The target was bacterial adenine phosphoribosyltransferase.

Target sequence: MIDYVKEKIDFYKDFPITGVEYIDLNPIYKDPKARKILVEKCINLIDKIEFDYLALIESRGFLIGSIIADKLDKGIILLRSKKDRLPGKIQTVRHKLEYGEAIMQVQEGKGKVLIFDDVLATGGTANGAYNVLNKAGYQPIFSLFLIELSQFKVSCDTDHQSIIIL

Starting binder sequence: SLMEEFSKKQAEEAGMPELSEEELIEALNDALDNNGLAEFDTEEGITDEAFKKLLSIIQPEGAEKFREFAKKQ

In silico complex, binder last:
């Protein structure tokens, strides 16, 4: 069943620039059968975990994450990785990258949260999410990903699971 | 910048349109995001050193080409 979902993943060379390989998950999303299988796998992994909100990392985490949240009757928290995308009381964290500096922003709140994104490489983005959620008053306890890229060495501050390993 | 000159040369060799610096930076962040890597804040742009490191992660063959290009400048 999960092999049906894996077979939908396309790879494109030289997009968006020469020499880069693009990982295209859109065929999964376009196919209701593949998408349903993927969502059910996600739910089965996290259904027993006690949490209040799914914290979704922009922008591609929003698609499948919102479906999961709806099926589990959980609230959604938006994690924005670009400045000035959220109003109200905001927390921000920054962290150094080899090629620059990343930011993560979230509105303040309370509760246990599960972090969700579509692709895991090093864990840096998820760790930025972990830090900003803590700063904002939440308790991040677990992270879920659709795709994990095995070529990278993962360092994730929460326990985590990924559905497909590439 | 060396990044812009290199990008122009690579686009010419591939028969593709040139990107402005802003367009190139956005394309780099799109590539990072698609590959599960953190986007960088674009407010200050990107240095040649940082660009070289970025290429090593997402475009290793391009990183070697950029290193050679920089030596000839």
């Amino acid at each position: 069943m999960i092999d049906y979902v894996k077979e939908k993943i396309d790879f494109y060379k030289d997009f968006p620039i020469t020499g880069v390989e693009y990982i295209d998950l859109n065929p999964i999303y376009k196919d209701p059968k593949a998408r349903k299988i993927l969502v059910e796998k996600c739910i089965n992994l996290i259904d027993k975990i006690e949490f209040d909100y799914l914290a979704l990392i922009e922008s591609r985490g929003f698609l499948i994450g919102s479906i999961i949240a709806d099926k589990l009757d959980k609230g959604i928290i938006l994690l924005r990785s670009k400045k000035d995308r959220l109003p109200g009381k905001i927390q921000t964290v920054r962290h150094k990258l080899e090629y620059g500096e990343a930011i993560m922003q979230v509105q303040e709140g309370k509760g246990k949260v599960l972090i969700f994104d579509d692709v895991l490489a090093t864990g840096g983005t998820a760790n930025g999410a972990y830090n900003v959620l803590n700063k904002a008053g939440y308790q991040p306890i677990f992270s879920l990903f659709l795709i994990e890229l095995s070529q990278f060495k993962v360092s994730c501050d929460t326990d985590h699971q990924s559905i497909i390993i590439l | 910048s060396l990044m812009e000159e290199f990008s122009k040369k690579q686009a010419e060799e591939a028969g593709m349109p040139e990107l402005s610096e802003e367009e190139l930076i956005e394309a780099l962040n799109d590539a990072l995001d698609n590959n599960g890597l953190a986007e960088f804040d674009t407010e200050e742009g990107i240095t040649d050193e940082a660009f070289k490191k970025l290429l090593s992660i997402i475009q290793p063959e391009g990183a070697e080409k950029f290193r050679e290009f920089a030596k000839k400048q």

All structures were predicted, and every binding outcome was computed from them rather than measured.

The first candidate, L37K/L54R, was predicted to bind far worse than the starting binder. Binder L37, in a loop, had packed against target A121 and F152, and L54, in helix 3, against target Y99. No reliable complex emerged, plausibly because both swaps put charge into nonpolar contacts.

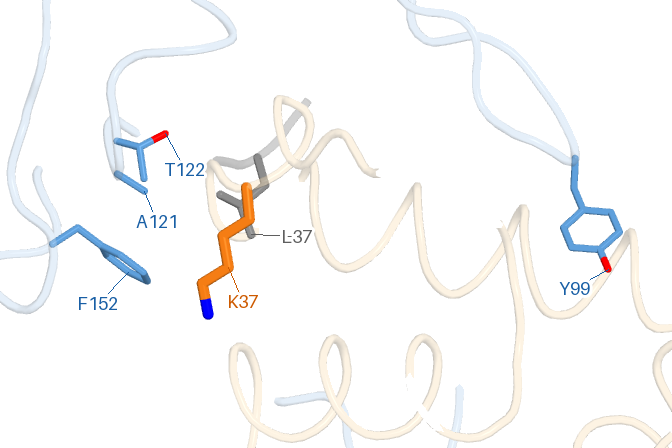
L37K near target A121 and F152, with the old side chain gray, the new one orange and target residues blue. The close-ups each come from a single predicted structure, whose polar contacts are dashed; the text counts only contacts that most of the models share.

L24D/N34H, both in helix 2, also underperformed severely in silico. Binder L24 had only grazed target I17, whereas N34 had packed against target Y22 and I23 and hydrogen-bonded to the I23 backbone. The candidate could not be placed with confidence; a histidine ring may have fitted poorly where the amide had been.

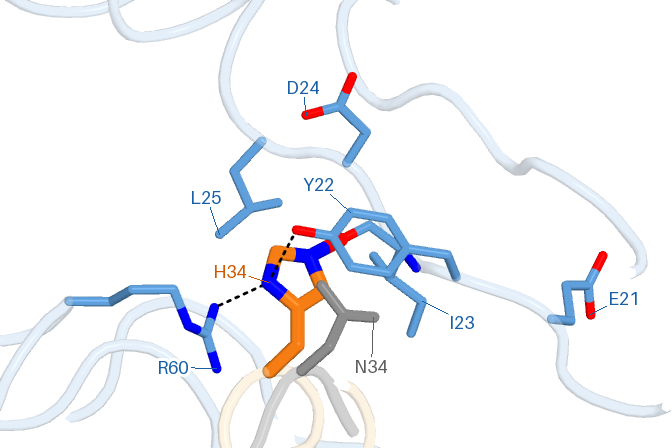
N34H with target Y22, I23 and R60.

L19M/N35L was predicted to bind better and became the parent sequence. In helix 2, binder N35 had hydrogen-bonded to the backbone of target E21; leucine instead packed against target L149, a natural hydrophobic partner. Loop residue 19 shifted its faint contact from target I17 to P16. Binder F6 and Q10 also engaged target I17 and T18, respectively, while binder L28 left I17, so the gain had several possible sources.

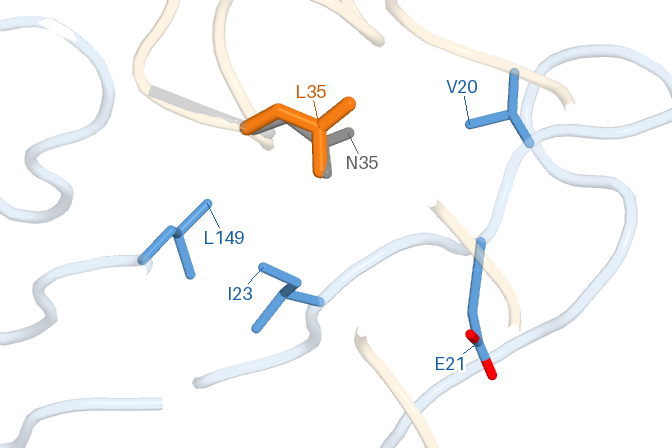
N35L with target E21, I23 and L149.

With A38F/I57K, the modelled interaction got weaker. Phenylalanine at loop position 38 kept alanine's contacts with target L97 and Y99 and reached H95, A102, G124 and T125. In helix 3, K57 still lay against target Y99 and added a salt bridge to target E98. These richer contacts did not explain the loss.

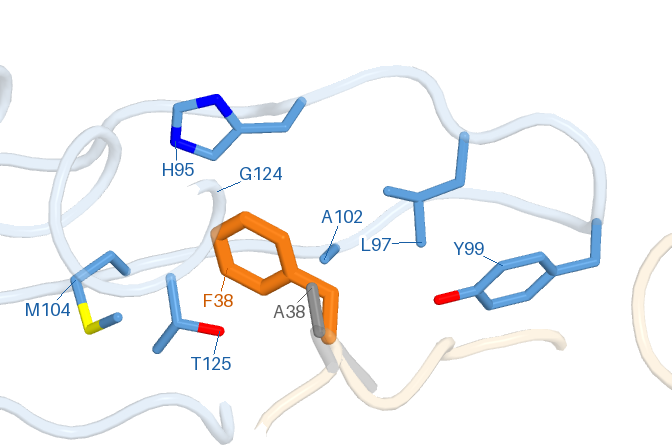
A38F with target H95, L97, A102 and T125.

D30R/D41W was predicted to be highly damaging and yielded no dependable binding mode. Binder D30, in helix 2, had been marginal to the interface, but loop residue D41 had paired backbone to backbone with target E101 and formed a salt bridge with target R94. Tryptophan removed that charge and may have disturbed the pairing.

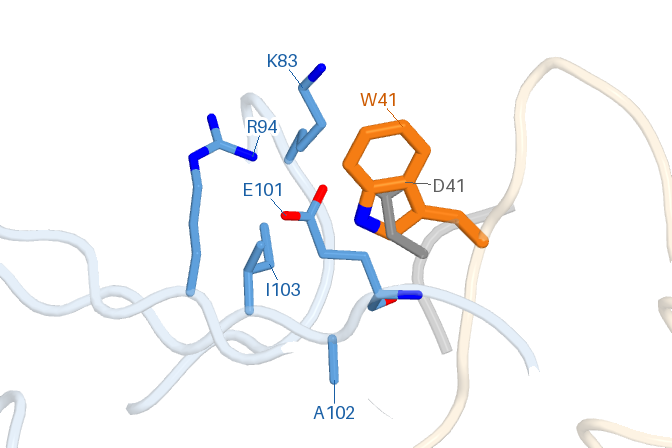
D41W with target R94, E101 and I103.

M16D/G36I was predicted to bind much worse, again without a credible complex. Both loop residues had made only light contacts, binder M16 with target D14, P16 and T18, and binder G36 with target V119, A121 and T125. Aspartate may have repelled D14, or isoleucine may have lacked room where glycine had fitted.

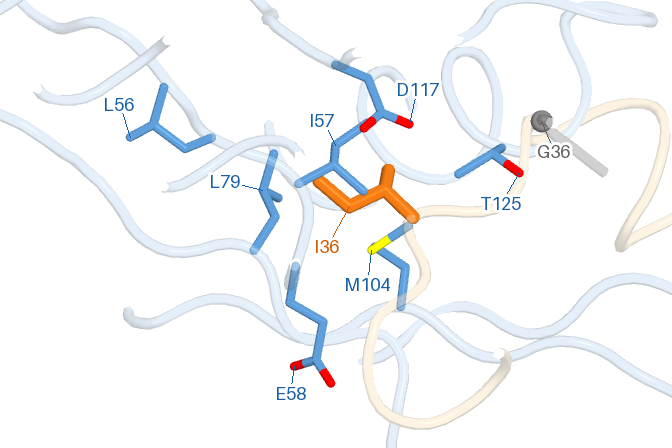
G36I, laid onto the earlier design's pose, with target E58, D117 and T125.

K9F/D33E/Q59A outperformed the parent sequence in silico and replaced it. Binder K9, in helix 1, had lacked a stable partner, whereas F9 packed against target T18. In helix 2, the longer E33 exchanged a salt bridge with target R60 for packing on that residue and hydrogen bonds to the S59 and R60 backbone. Loop residue A59 lost glutamine's hydrogen bond to target T18 but lay against target G19 and V20. The three contributions could not be separated.

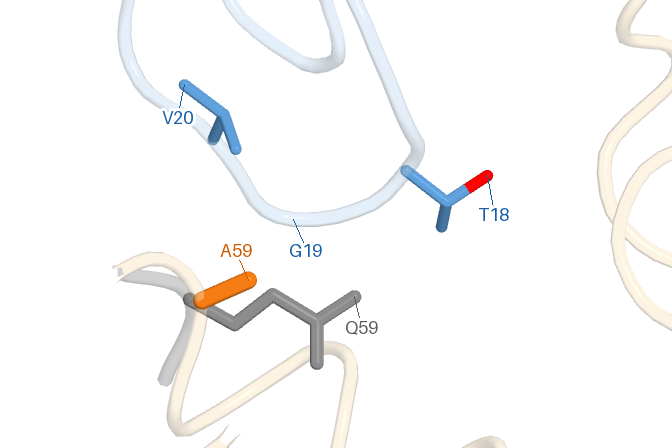
Q59A with target T18, G19 and V20.

N34S/F40V weakened the modelled interaction. Binder S34 kept the hydrogen bond to the target I23 backbone and the contact with Y22, but no longer packed against I23. In the loop, V40 touched target Y99 and G100 as phenylalanine had. Both side chains were smaller and presumably covered less surface.

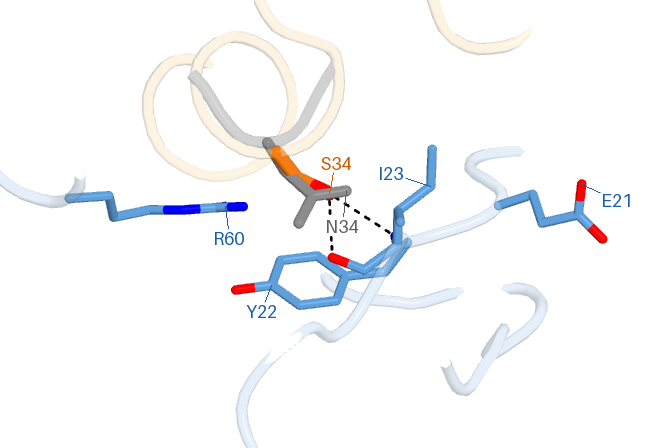
N34S with target Y22, I23 and R60.

N34S/A38P/G62S was predicted to be tolerated, with about no net change, and was not retained. Binder S34 again lost packing on target I23. P38 kept the contact with target L97 and the backbone hydrogen bond to Y99, losing the bond to T125 but touching G124. In helix 4, where glycine had only brushed target G19, S62 hydrogen-bonded to the T18 and G19 backbone. Gains and losses may have cancelled.

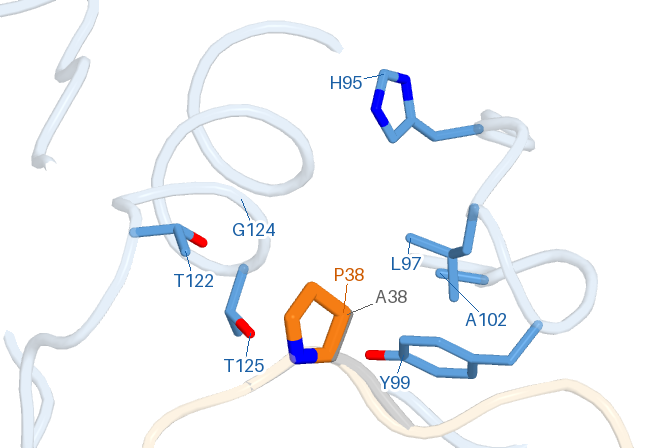
A38P with target L97, Y99, G124 and T125.

D30F/L35A/L54F underperformed by a wide margin in silico. Binder F30 gained packing against target F15, P16 and Y22, but A35 was too short to keep leucine's firm contact with target L149. Binder F54 left target Y99 for I17. Either lost contact could have outweighed the new aromatic packing.

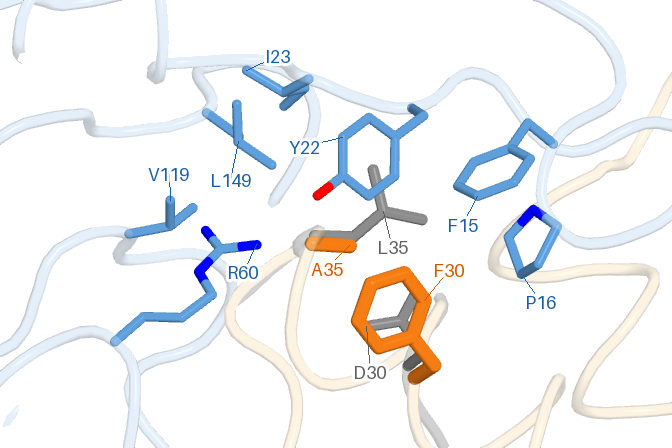
L35A and D30F with target F15, P16, Y22 and L149.

A14L/L28H was predicted to bind worse. Both replaced residues had been peripheral: L14, in helix 1, now packed against target D14 and T18, and H28, in helix 2, against target I17. Elsewhere, the binder lost the M19 contact with target I17, a Q10 hydrogen bond to target T18 and the D41 salt bridge to target R94, suggesting an indirect cost.

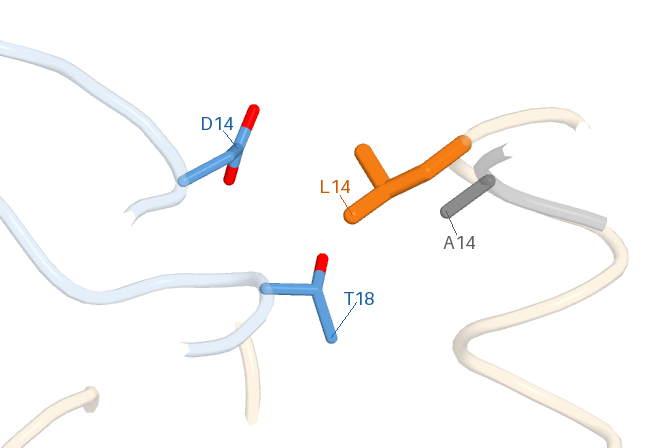
A14L with target D14 and T18.

For F9W/L32Y/N34D, the modelled interaction got much weaker. Binder W9 still packed on target T18, and Y32, in helix 2, added a hydrogen bond to its existing contact with target Y99. Binder D34 formed a salt bridge with target R60 but lost both interactions with I23. Unlike asparagine or serine, a charged aspartate side chain cannot donate a hydrogen bond, which may explain that shift. Binder Q10 also lost its packing on target I17 and T18.

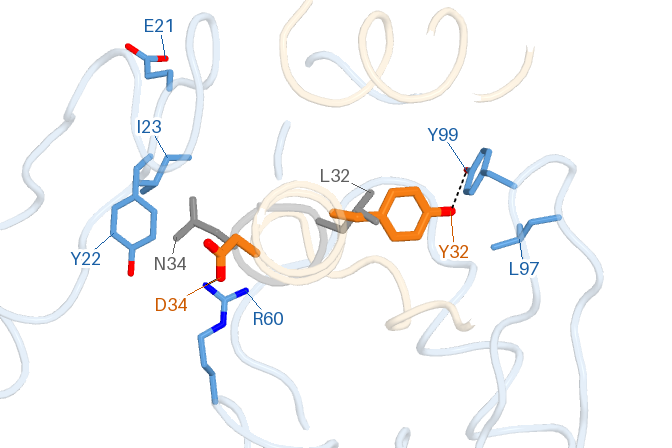
N34D and L32Y with target I23, R60 and Y99.

Q10F/N34Y/L37K was predicted to be severely damaging, and no trustworthy pose was obtained. The swaps removed the helix 1 glutamine that had hydrogen-bonded to target T18, put a bulky ring at the binder position beside target I23, and again introduced lysine at the contact with target A121 and F152. Any of them could have been responsible.

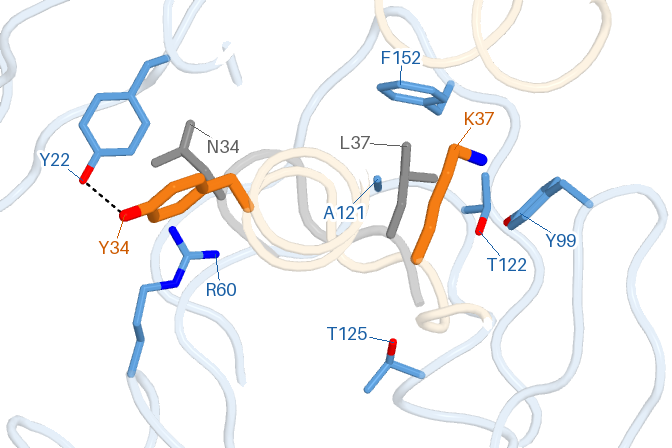
N34Y and L37K with target Y22, R60, A121 and F152.

D30E/G62I left the modelled interaction about the same, and the parent sequence stood. The longer binder E30 packed against target P16 and Y22 and hydrogen-bonded to Y22, while I62 packed against target T18 and G19. Losses elsewhere, including the salt bridge from binder E39 to target K82, may have offset these additions.

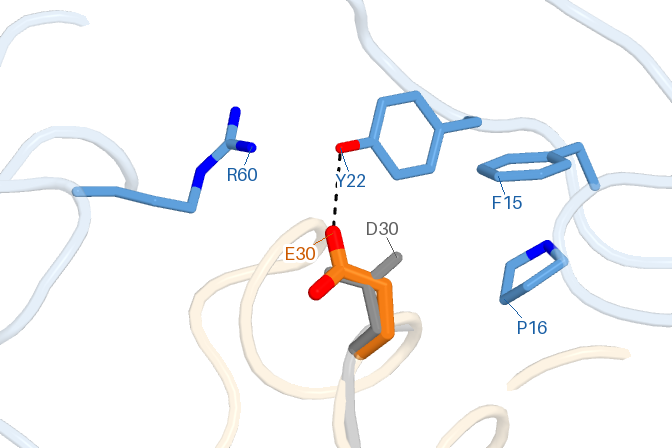
D30E with target P16, Y22 and R60.

F9Y/L54F was predicted to bind far worse. Binder Y9 preserved the contact with target T18, but F54 again moved from target Y99 to I17, and binder A50 also lost Y99. Together with the earlier candidates at position 54, this suggested that leucine's size and nonpolar character suited Y99, although no swap there was tested alone.

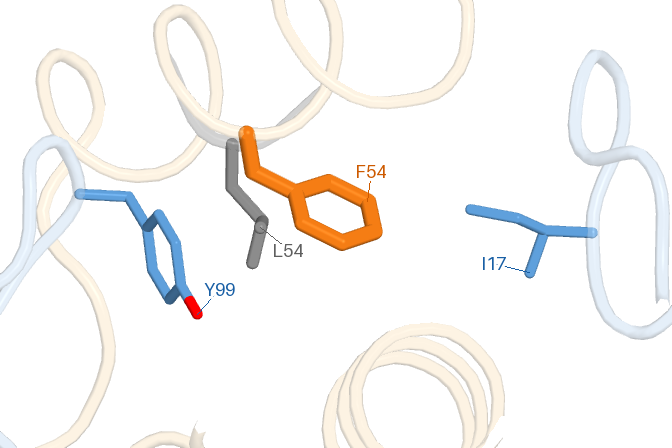
L54F with target I17 and Y99.

F6W/Q10Y/L35W fell far short of the parent sequence in silico. In helix 1, W6 stayed on target I17, while Y10 kept its packing but lost glutamine's hydrogen bonds to target T18. Binder W35 extended from target L149 to Q151 and F152 and hydrogen-bonded to the E21 backbone. The added bulk apparently did not compensate for the lost bonds, or was itself unfavorable.

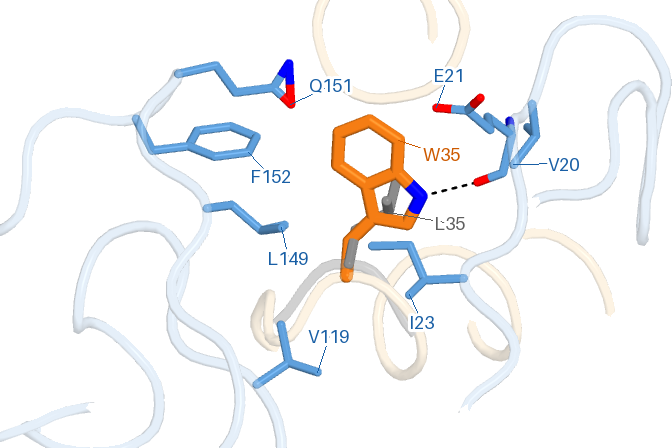
L35W with target E21, L149, Q151 and F152.

A38P/E43S/G62S was predicted to be advantageous and was carried forward. Binder P38 again packed against target L97 and G124, perhaps stiffening its loop, and S62 again hydrogen-bonded to the target T18 and G19 backbone. Loop residue S43 gave up glutamate's salt bridge to target K83 and had no steady partner. The earlier neutral candidate had carried N34S instead of E43S, so keeping N34, removing E43 or both could account for the difference.

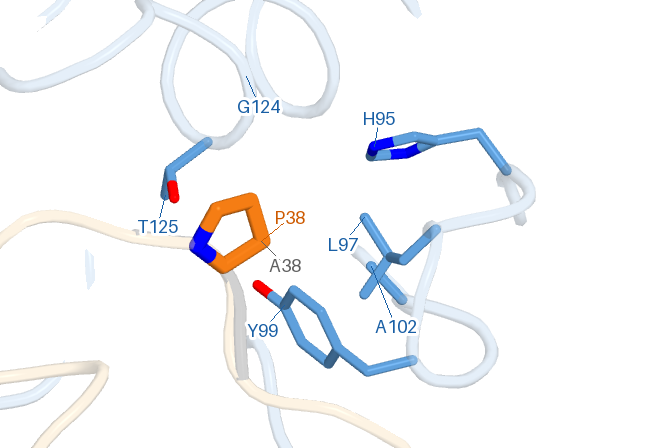
A38P with target L97, Y99 and G124.

This candidate was the best overall, with a confidently modelled interface and far better predicted binding than the start. It combined K9F/L19M/D33E/N35L/A38P/E43S/Q59A/G62S.

Final binder sequence: SLMEEFSKFQAEEAGMPEMSEEELIEALNDALENLGLPEFDTSEGITDEAFKKLLSIIAPESAEKFREFAKKQ

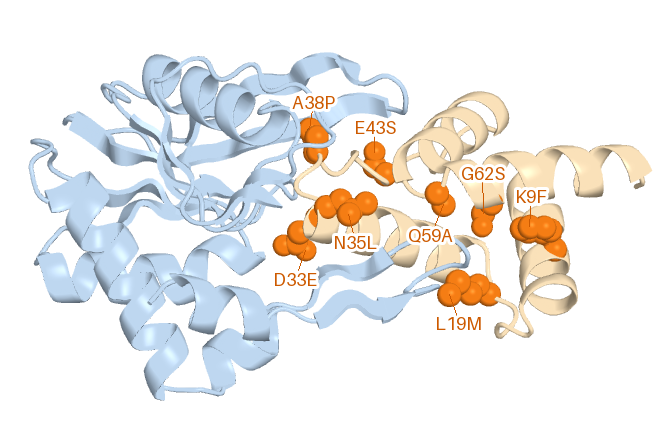
The final complex, with the target pale blue, the binder pale orange and side chains differing from the start as orange spheres.

The predictions favored nonpolar packing around target Y99 from binder L32, F40, A50, L54 and I57, with leucine at binder position 37 against target A121 and F152. The target loop from P16 to V20 was best covered by hydrophobic residues, including binder F6, F9, M16 and M19, and small ones at 27, 31 and 59. Polar side chains suited exposed target backbone: binder Q10 and S62 at T18, E33 at S59 and R60, and N34 at I23. Compact proline at binder position 38 fitted beside target L97, and D41 paired with the target E101 backbone and R94. Leucine was favored at binder position 35, although its L149 contact was not evident in the final model.

Because swaps were always combined, these preferences remained inferences. The predictions argued against charge at binder positions 37 and 54, against aromatic rings at 10, 34, 35, 38, 41 and 54, and against aspartate at 34 or a large side chain at 36. Extra contacts often failed to improve predicted binding, particularly when the hydrogen bond to target I23 or the packing around Y99 was lost.